# Reading an antibody interface with a bacterial acetyltransferase

Our starting design is an antibody Fv, a VH domain paired with a VL domain, modelled against a bacterial acetyltransferase.

Target sequence: MFDRSIRYHCVKEGELVIGSHTHVGAGTHVCARQSVLIGDNVLIAEHVTIRDQDHIFGPGLVTARSGFATAPIVIGNNVWCGAKVTVTKGVSIGDNAVIGANSVVTKDIPSEVVAAGNPAAVIREITSSNP

Starting design: VH: QVQLQQSGADLVRPGASVKLSCTASGFTLTDQYVHWVKQRPEQGLEWIGRIYPEYGFIKYAPKFQDKATLTADTSSNTAYLQLSSLTSEDTAVYYCGRFSPYISWGQGTTLTVSS VL: DIVMTQSQKLMSTSVGDRVSITCKASQINRFQRAWYQQKPGQSPKPLIYLASFRATGVPDRFTGSGSGTDFTLTINNVQSDDLADYFCLQGNNGRLTFGAGTKLELK

Co-folded model of the target and the binder:
Amino acid sequence: MFDRSIRYHCVKEGELVIGSHTHVGAGTHVCARQSVLIGDNVLIAEHVTIRDQDHIFGPGLVTARSGFATAPIVIGNNVWCGAKVTVTKGVSIGDNAVIGANSVVTKDIPSEVVAAGNPAAVIREITSSNP
Amino acid sequence: QVQLQQSGADLVRPGASVKLSCTASGFTLTDQYVHWVKQRPEQGLEWIGRIYPEYGFIKYAPKFQDKATLTADTSSNTAYLQLSSLTSEDTAVYYCGRFSPYISWGQGTTLTVSS
Amino acid sequence: DIVMTQSQKLMSTSVGDRVSITCKASQINRFQRAWYQQKPGQSPKPLIYLASFRATGVPDRFTGSGSGTDFTLTINNVQSDDLADYFCLQGNNGRLTFGAGTKLELK
Repeated sequence: MFDRSIRYHCVKEGELVIGSHTHVGAGTHVCARQSVLIGDNVLIAEHVTIRDQDHIFGPGLVTARSGFATAPIVIGNNVWCGAKVTVTKGVSIGDNAVIGANSVVTKDIPSEVVAAGNPAAVIREITSSNP
Repeated sequence: QVQLQQSGADLVRPGASVKLSCTASGFTLTDQYVHWVKQRPEQGLEWIGRIYPEYGFIKYAPKFQDKATLTADTSSNTAYLQLSSLTSEDTAVYYCGRFSPYISWGQGTTLTVSS
Repeated sequence: DIVMTQSQKLMSTSVGDRVSITCKASQINRFQRAWYQQKPGQSPKPLIYLASFRATGVPDRFTGSGSGTDFTLTINNVQSDDLADYFCLQGNNGRLTFGAGTKLELK
């Protein structure tokens, strides 16, 4: 399901796949230069940013003219990604994970955990339903 | 260079226990899954389980629930597979592997269970 | 639970041929799919991950494809160094499931 305010940006050779029964909230930007793969039964809330690229930077470089480094993003099945989350290049989010609102996910998130923060870190394992 | 170094080949008697090790070099184990698999010639690769060393989250395949124990020591950058109550069915090569962004395997440890 | 089926246990080929090795999963996870190559006495080496990306150092003649429950490793222009066992892999809910393997040999 897509909201009209969602922006998808897939460059010509990039790949964006969104699985079955996945919801993407208003104001979310998904940018695929290489690959962004989103699984089935995923809840992506509003104003999320998912980008598989960074500008290249370094000593002696002009960042705006140095191109991009890319790495694929994978969001597993049955993930809940809270509002205003940022997912950076190369991140894999495991099946059944929950990402707290306003988190910046810069490292892989295991399956079946709650993670939050900037940078996002595991808070706890999901072993039972929330009360 | 990035690699997983596994403990050397072992010969053990039935009924014993063994603890196989897998040490990372060139990276730290803490923030990624370490998987263990068993390989016998006719059986192919069988997944034993995985551990996330930083938090100690462990998942086992049902077949190995009562056979295997996964642990990790982040200070020594080493993951362990303990196998208990060994039988001839446990004779195999055991691999550890890390995910980033695909699983890269260690060199394997040959375990022989024989009387 | 999940079963990964490689129906061909052995495939005979010639240098220069194009071969396809197929894997069928009992449940879909279209992204967490990989192919591994293994030679006698060696650990499995990654070839394809996320269904279609080549691992570092893997030549272009190896390609991964597939949809739904089926996925395929294709080897174009087979070389003698490609004679090995090939295993598919799928990840689901943090668990890994392997195919039984396909041995590729000459003739």

Residues are numbered sequentially along each chain, not by an antibody scheme. All structures here are computed, as is every verdict on whether a change helps binding; nothing is measured.

VH sits against the target's C-terminal stretch. VH Y33 and Y52 lean on target P110, while VH Y55 and F57 cover the area around target V122. VH D31 and K59 form salt bridges with target K107 and E112, respectively.

VL F31, L50 and F53 cover a largely hydrophobic patch that includes target V17, L37 and V74. VL R30 pairs with target D40, and VL N93 hydrogen-bonds to target D95 and N96.

Each mutant is compared with the working design, the best one so far.

## VH Q32H

The Q32H mutant shows sharply reduced predicted binding. VH Q32, in CDR-H1, has no lasting contact with the target, yet with histidine there the complex cannot be placed reliably. Contacts don't explain this, though the ring might disturb the loop carrying VH D31 and Y33. Glutamine stays.

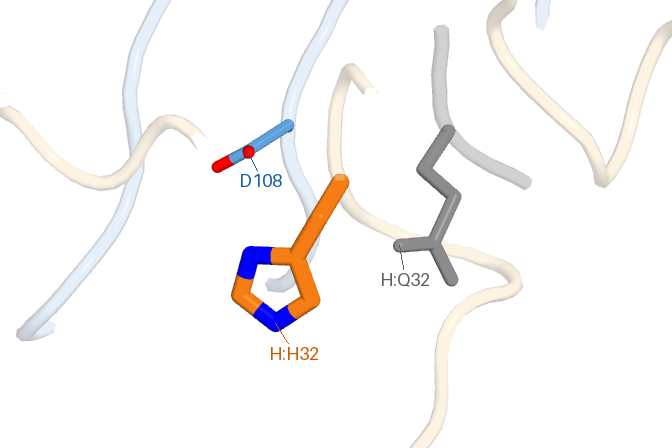
VH Q32H near target D108, with the old side chain in gray, the new one in orange and target residues in blue. Only one of the repeated predictions is pictured each time, with dashes for its possible hydrogen bonds; only those that persist from model to model count as bonds in the text.

## VH F99D

Introduce F99D and what you get is a steep decline in predicted binding. VH F99, in CDR-H3, only brushes target S92 and D108, but the mutant has no dependable pose. Aspartate removes an aromatic ring and may put a negative charge beside target D108, either of which could be costly. Phenylalanine stays.

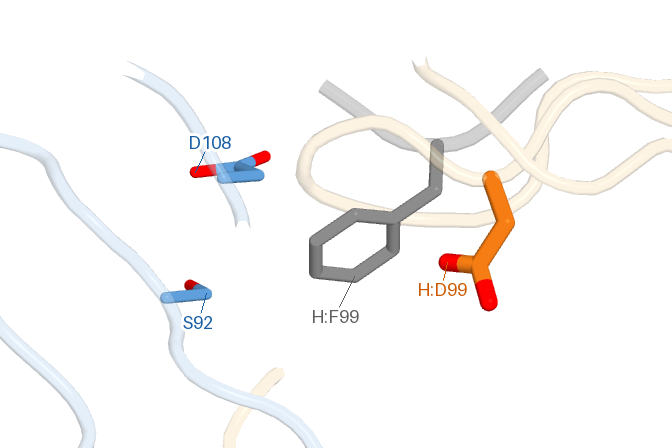
VH F99D with target S92 and D108.

## VH Y33N

Y33N appears to impair modelled binding severely. The CDR-H1 tyrosine rests against target P110 and hydrogen-bonds to the backbone of target S111; with asparagine, the binding mode becomes uncertain. A short polar amide is probably a poor partner for proline's nonpolar ring. The substitution is dropped.

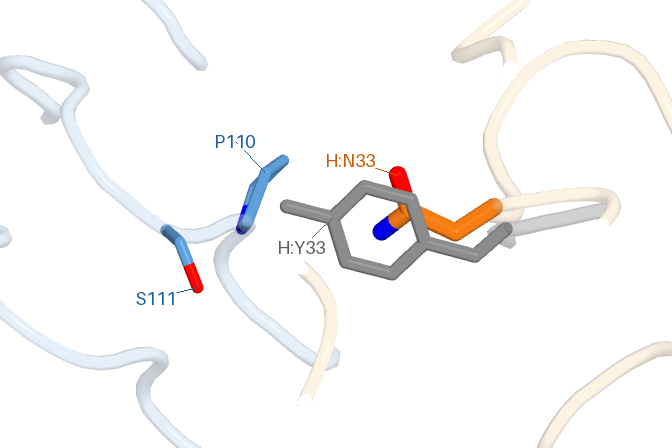
VH Y33N, overlaid on the earlier design's pose, with target P110 and S111.

## VH Y55K

The Y55K mutant shows improved predicted binding. In CDR-H2, tyrosine lies against target V122, whereas lysine just grazes V122 and I123. VL L50 also loses its contact with target P72. The contacts offer no clear reason for the gain, but a flexible chain with a water-friendly tip may fit here more easily than a ring. Y55K joins the working design.

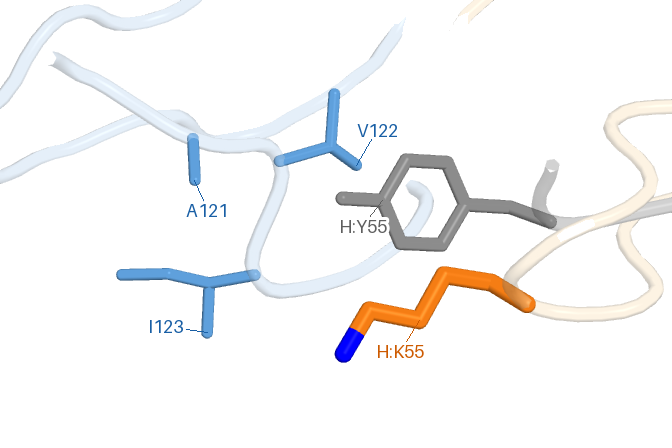
VH Y55K with target A121, V122 and I123.

## VH Y33W + VL G91E

Introduce Y33W + G91E and predicted binding falls steeply. VH Y33 had been contacting target P110 and S111, and VL G91, in CDR-L3, had been skimming target D95. The mutant yields no trustworthy pose. Tryptophan could crowd its site and glutamate could repel D95, but this pair cannot separate the two effects. Neither is kept.

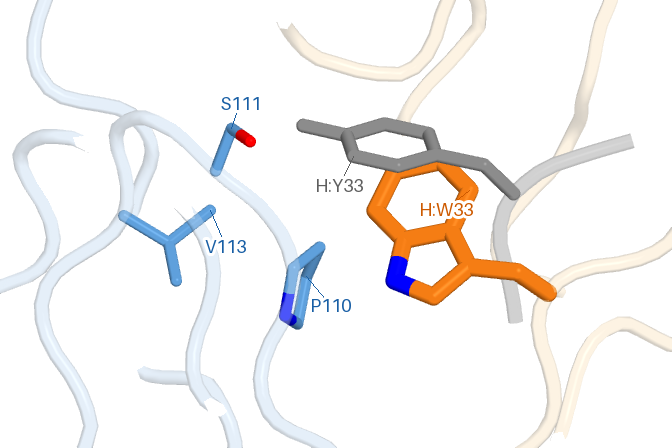
The VH Y33W substitution with target P110, S111 and V113.

## VH Y33W

On its own, Y33W appears to impair modelled binding severely. Again, tyrosine's contacts with target P110 and S111 give way to an unresolved pose. Tryptophan is therefore enough to cause a large loss, perhaps because its double ring is too bulky, and the effect of VL G91E remains unknown. The working design is unchanged.

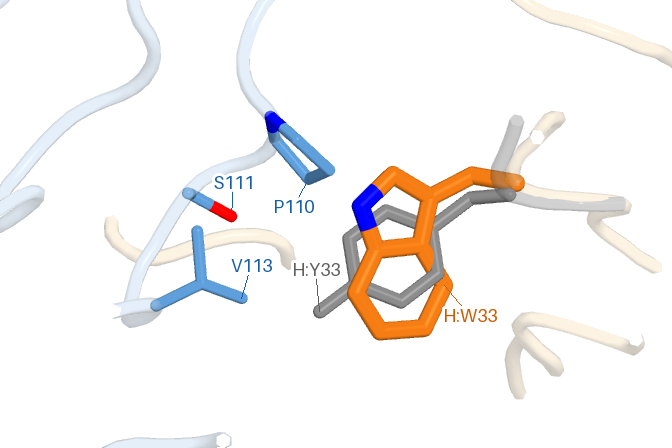
VH Y33W beside target P110, S111 and V113.

## VH Y52D + VH K59Y

The Y52D + K59Y mutant shows greatly reduced predicted binding. In the working design, VH Y52 lies against target P110 and V122, and VH K59 pairs with target E112. These CDR-H2 substitutions put a charge by a nonpolar surface and remove a salt-bridge partner, and no reliable pose emerges. Either could be responsible, and both are discarded.

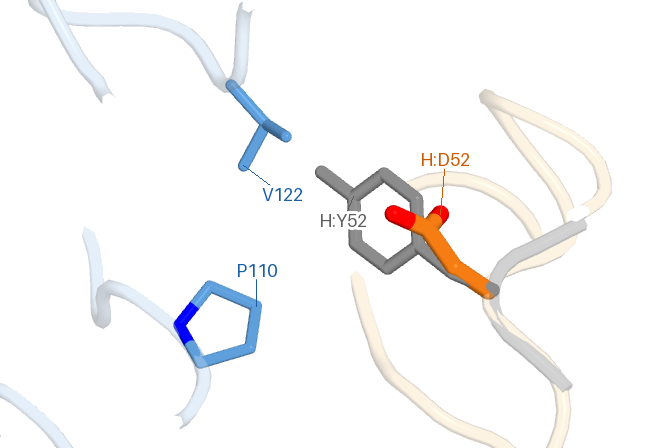
VH Y52D, overlaid on the earlier design's pose, with target P110 and V122.

## VH Y33G + VL R30V

Introduce Y33G + R30V and what you get is a decline in predicted binding. Glycine gives up the contacts with target P110 and S111, while valine in CDR-L1 gives up the salt bridge to target D40. The pose shifts: VH R50 loses a salt bridge to target E112, and VL F31 leaves target V17 and I38. The blame can't be divided, and neither substitution stays.

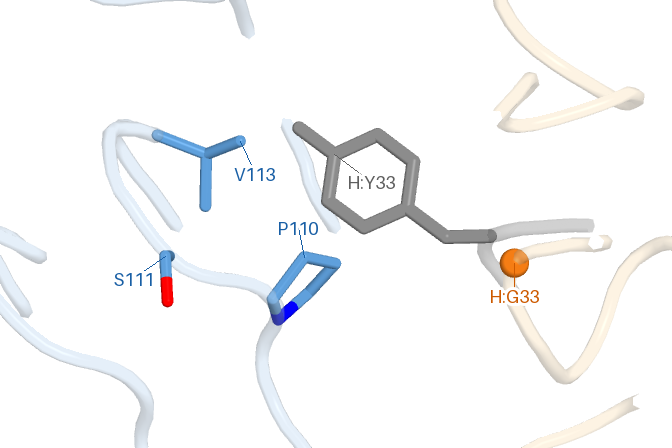
The VH Y33G substitution with target P110, S111 and V113.

## VL S52K

S52K appears to improve modelled binding. The CDR-L2 serine makes no consistent target contact, but lysine forms a salt bridge with target E15. Its length and positive charge probably let it reach an acid that serine cannot. S52K is carried forward.

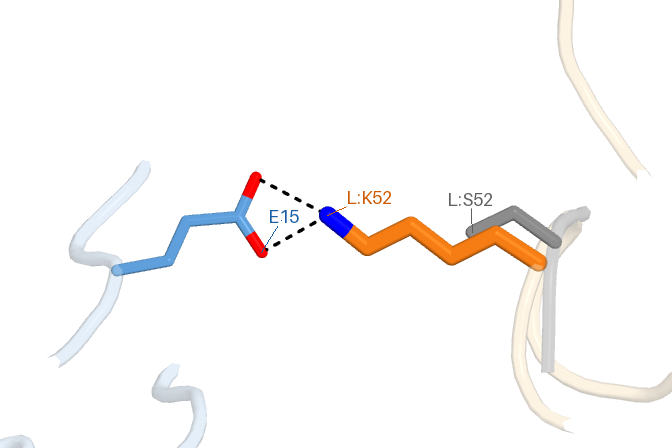
VL S52K with target E15.

## VL N93F

The N93F mutant shows reduced predicted binding. In CDR-L3, VL N93 makes a backbone hydrogen bond with target D95 and also bonds to target N96. Phenylalanine merely grazes target D95 and S111, and VL N29 loses its hydrogen bond to D95 too. This polar patch seems to favor an amide over a hydrophobic ring, so asparagine stays.

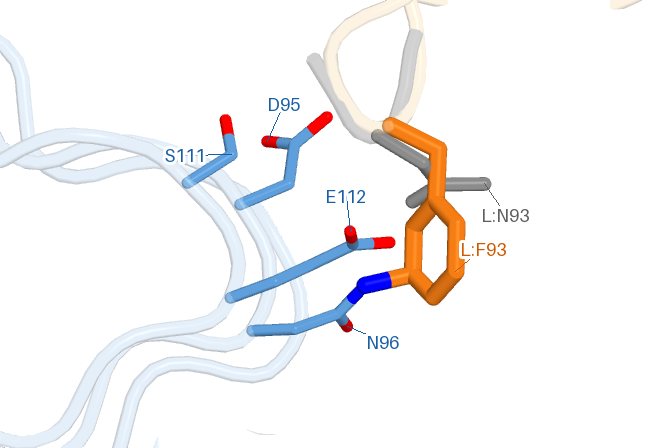
VL N93F with target D95, N96, S111 and E112.

## VH Y33V + VL N92S

Introduce Y33V + N92S and predicted binding improves. Valine keeps the contact with target P110 but not the hydrogen bond to target S111. In CDR-L3, serine brushes target D95 much as asparagine did. VH R50 loses its salt bridge to target E112.

The contacts don't account for the gain, and neither substitution can claim it alone. Still, valine offers proline a nonpolar surface, which asparagine and glycine largely lack, without tryptophan's bulk. Both substitutions enter the working design.

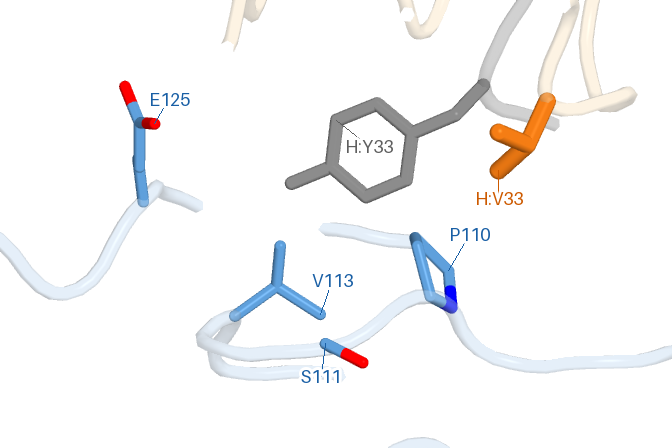
The VH Y33V substitution with target P110, S111, V113 and E125.

## VL R30T + VL G91N

R30T + G91N appears to improve modelled binding. Threonine gives up the salt bridge to target D40, and VL position 91 has no regular target contact before or after. The gains come nearby: VL N29 makes a backbone hydrogen bond with target N77, while VL N93 settles against target D95 and hydrogen-bonds to target E112. The pair may let CDR-L1 and CDR-L3 sit more snugly. Both are carried forward.

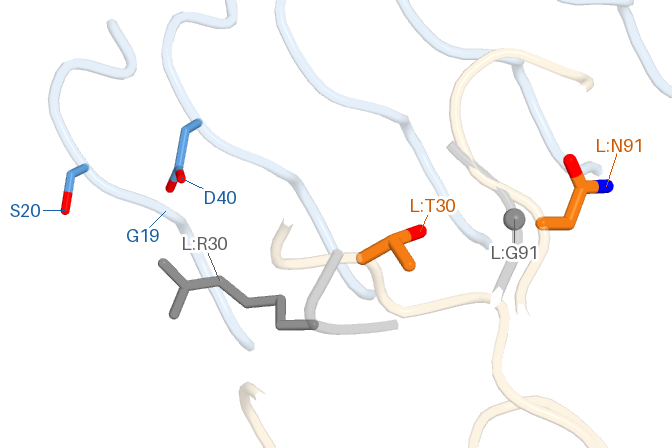
VL R30T + VL G91N with target G19, S20 and D40.

## VH V33Y + VH R50Y

The V33Y + R50Y mutant shows sharply reduced predicted binding. Restoring tyrosine at VH 33 firms up what has become a light touch on target P110. At VH 50, in CDR-H2, arginine's glancing contacts with target P110 and S111 become a glancing one with target E125.

Meanwhile, VH Y52, K55 and F57 lose their contacts with target P110, V122 and V113, respectively. Two added rings may crowd the site and displace CDR-H2. Neither is kept.

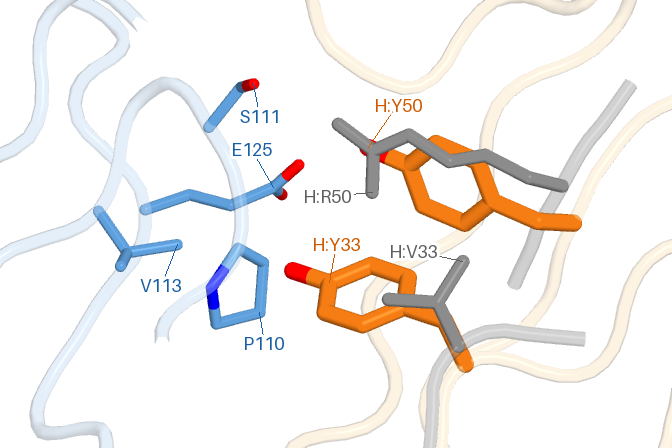
VH V33Y + VH R50Y with target P110, S111, V113 and E125.

## VH I58T

Introduce I58T and what you get is essentially no shift in predicted binding. Isoleucine and threonine both only skim target E125, so this CDR-H2 side chain probably contributes little to the interface. The working design keeps isoleucine.

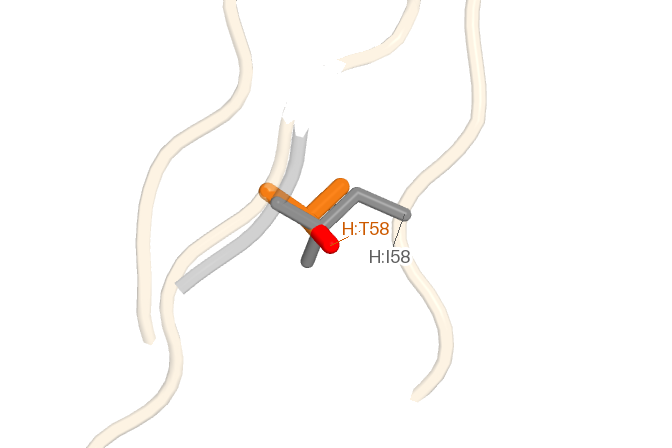
VH I58T, with no target residue close enough to be drawn.

## VH K55W

K55W appears to impair modelled binding. By now VH K55 lies against target V122 and I123, whereas tryptophan contacts P110 and V122. VH Y52 loses target V122, and VH F99 loses the packing it has developed against target S92 and D108. As the comparison with tyrosine suggested, a flexible chain may leave its neighbors better placed than a ring does. Lysine stays.

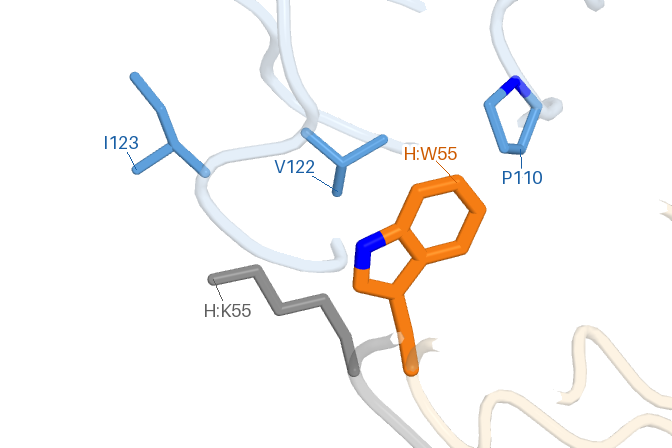
VH K55W with target P110, V122 and I123.

## The final design

The best design carries VH Y33V + Y55K and VL R30T + S52K + G91N + N92S. It is predicted to bind far better than the start, with a confidently modelled interface.

Final sequences: VH: QVQLQQSGADLVRPGASVKLSCTASGFTLTDQVVHWVKQRPEQGLEWIGRIYPEKGFIKYAPKFQDKATLTADTSSNTAYLQLSSLTSEDTAVYYCGRFSPYISWGQGTTLTVSS VL: DIVMTQSQKLMSTSVGDRVSITCKASQINTFQRAWYQQKPGQSPKPLIYLAKFRATGVPDRFTGSGSGTDFTLTINNVQSDDLADYFCLQNSNGRLTFGAGTKLELK

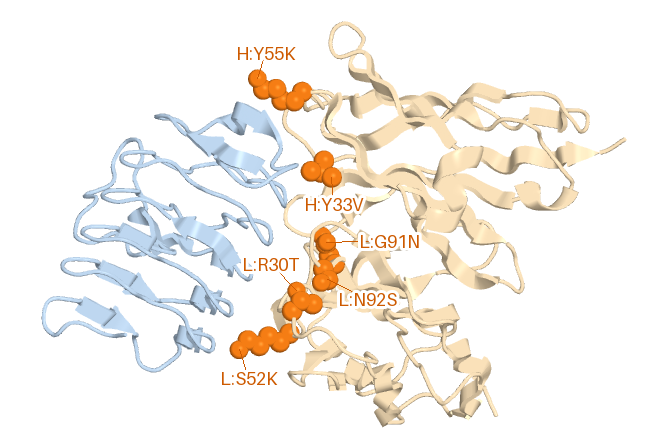
The whole final complex, with the target in pale blue, the binder in pale orange and side chains that differ from the start as orange spheres.

## What this target wants

The predictions favor aromatic side chains over two largely nonpolar areas. VH Y52 and F57 cover target P110, V113 and V122, while VL F31, L50 and F53 cover the patch around target V17, L37, P72 and V74. VH F99 adds a ring against target S92 and D108.

They also favor complementary charges: VH D31 for target K107, VH K59 for target E112 and VL K52 for target E15. The salt bridge to target D40 looks dispensable. Around target D95, N96 and E112, the preference is for hydrogen bonding from VL N93, supported by backbone bonds from VL N29 and G94 to target N77 and S111.

At VH 55, lysine is preferred to either ring tried. VH 33 seems to want a nonpolar surface of limited size, with valine accompanying VL N92S in the best design.

The predictions argue against asparagine or tryptophan at VH 33, tyrosines at VH 33 and 50 together, aspartate at VH 99 and phenylalanine at VL 93. They also favor keeping VH Q32, a reminder that a residue can matter without steadily touching the target.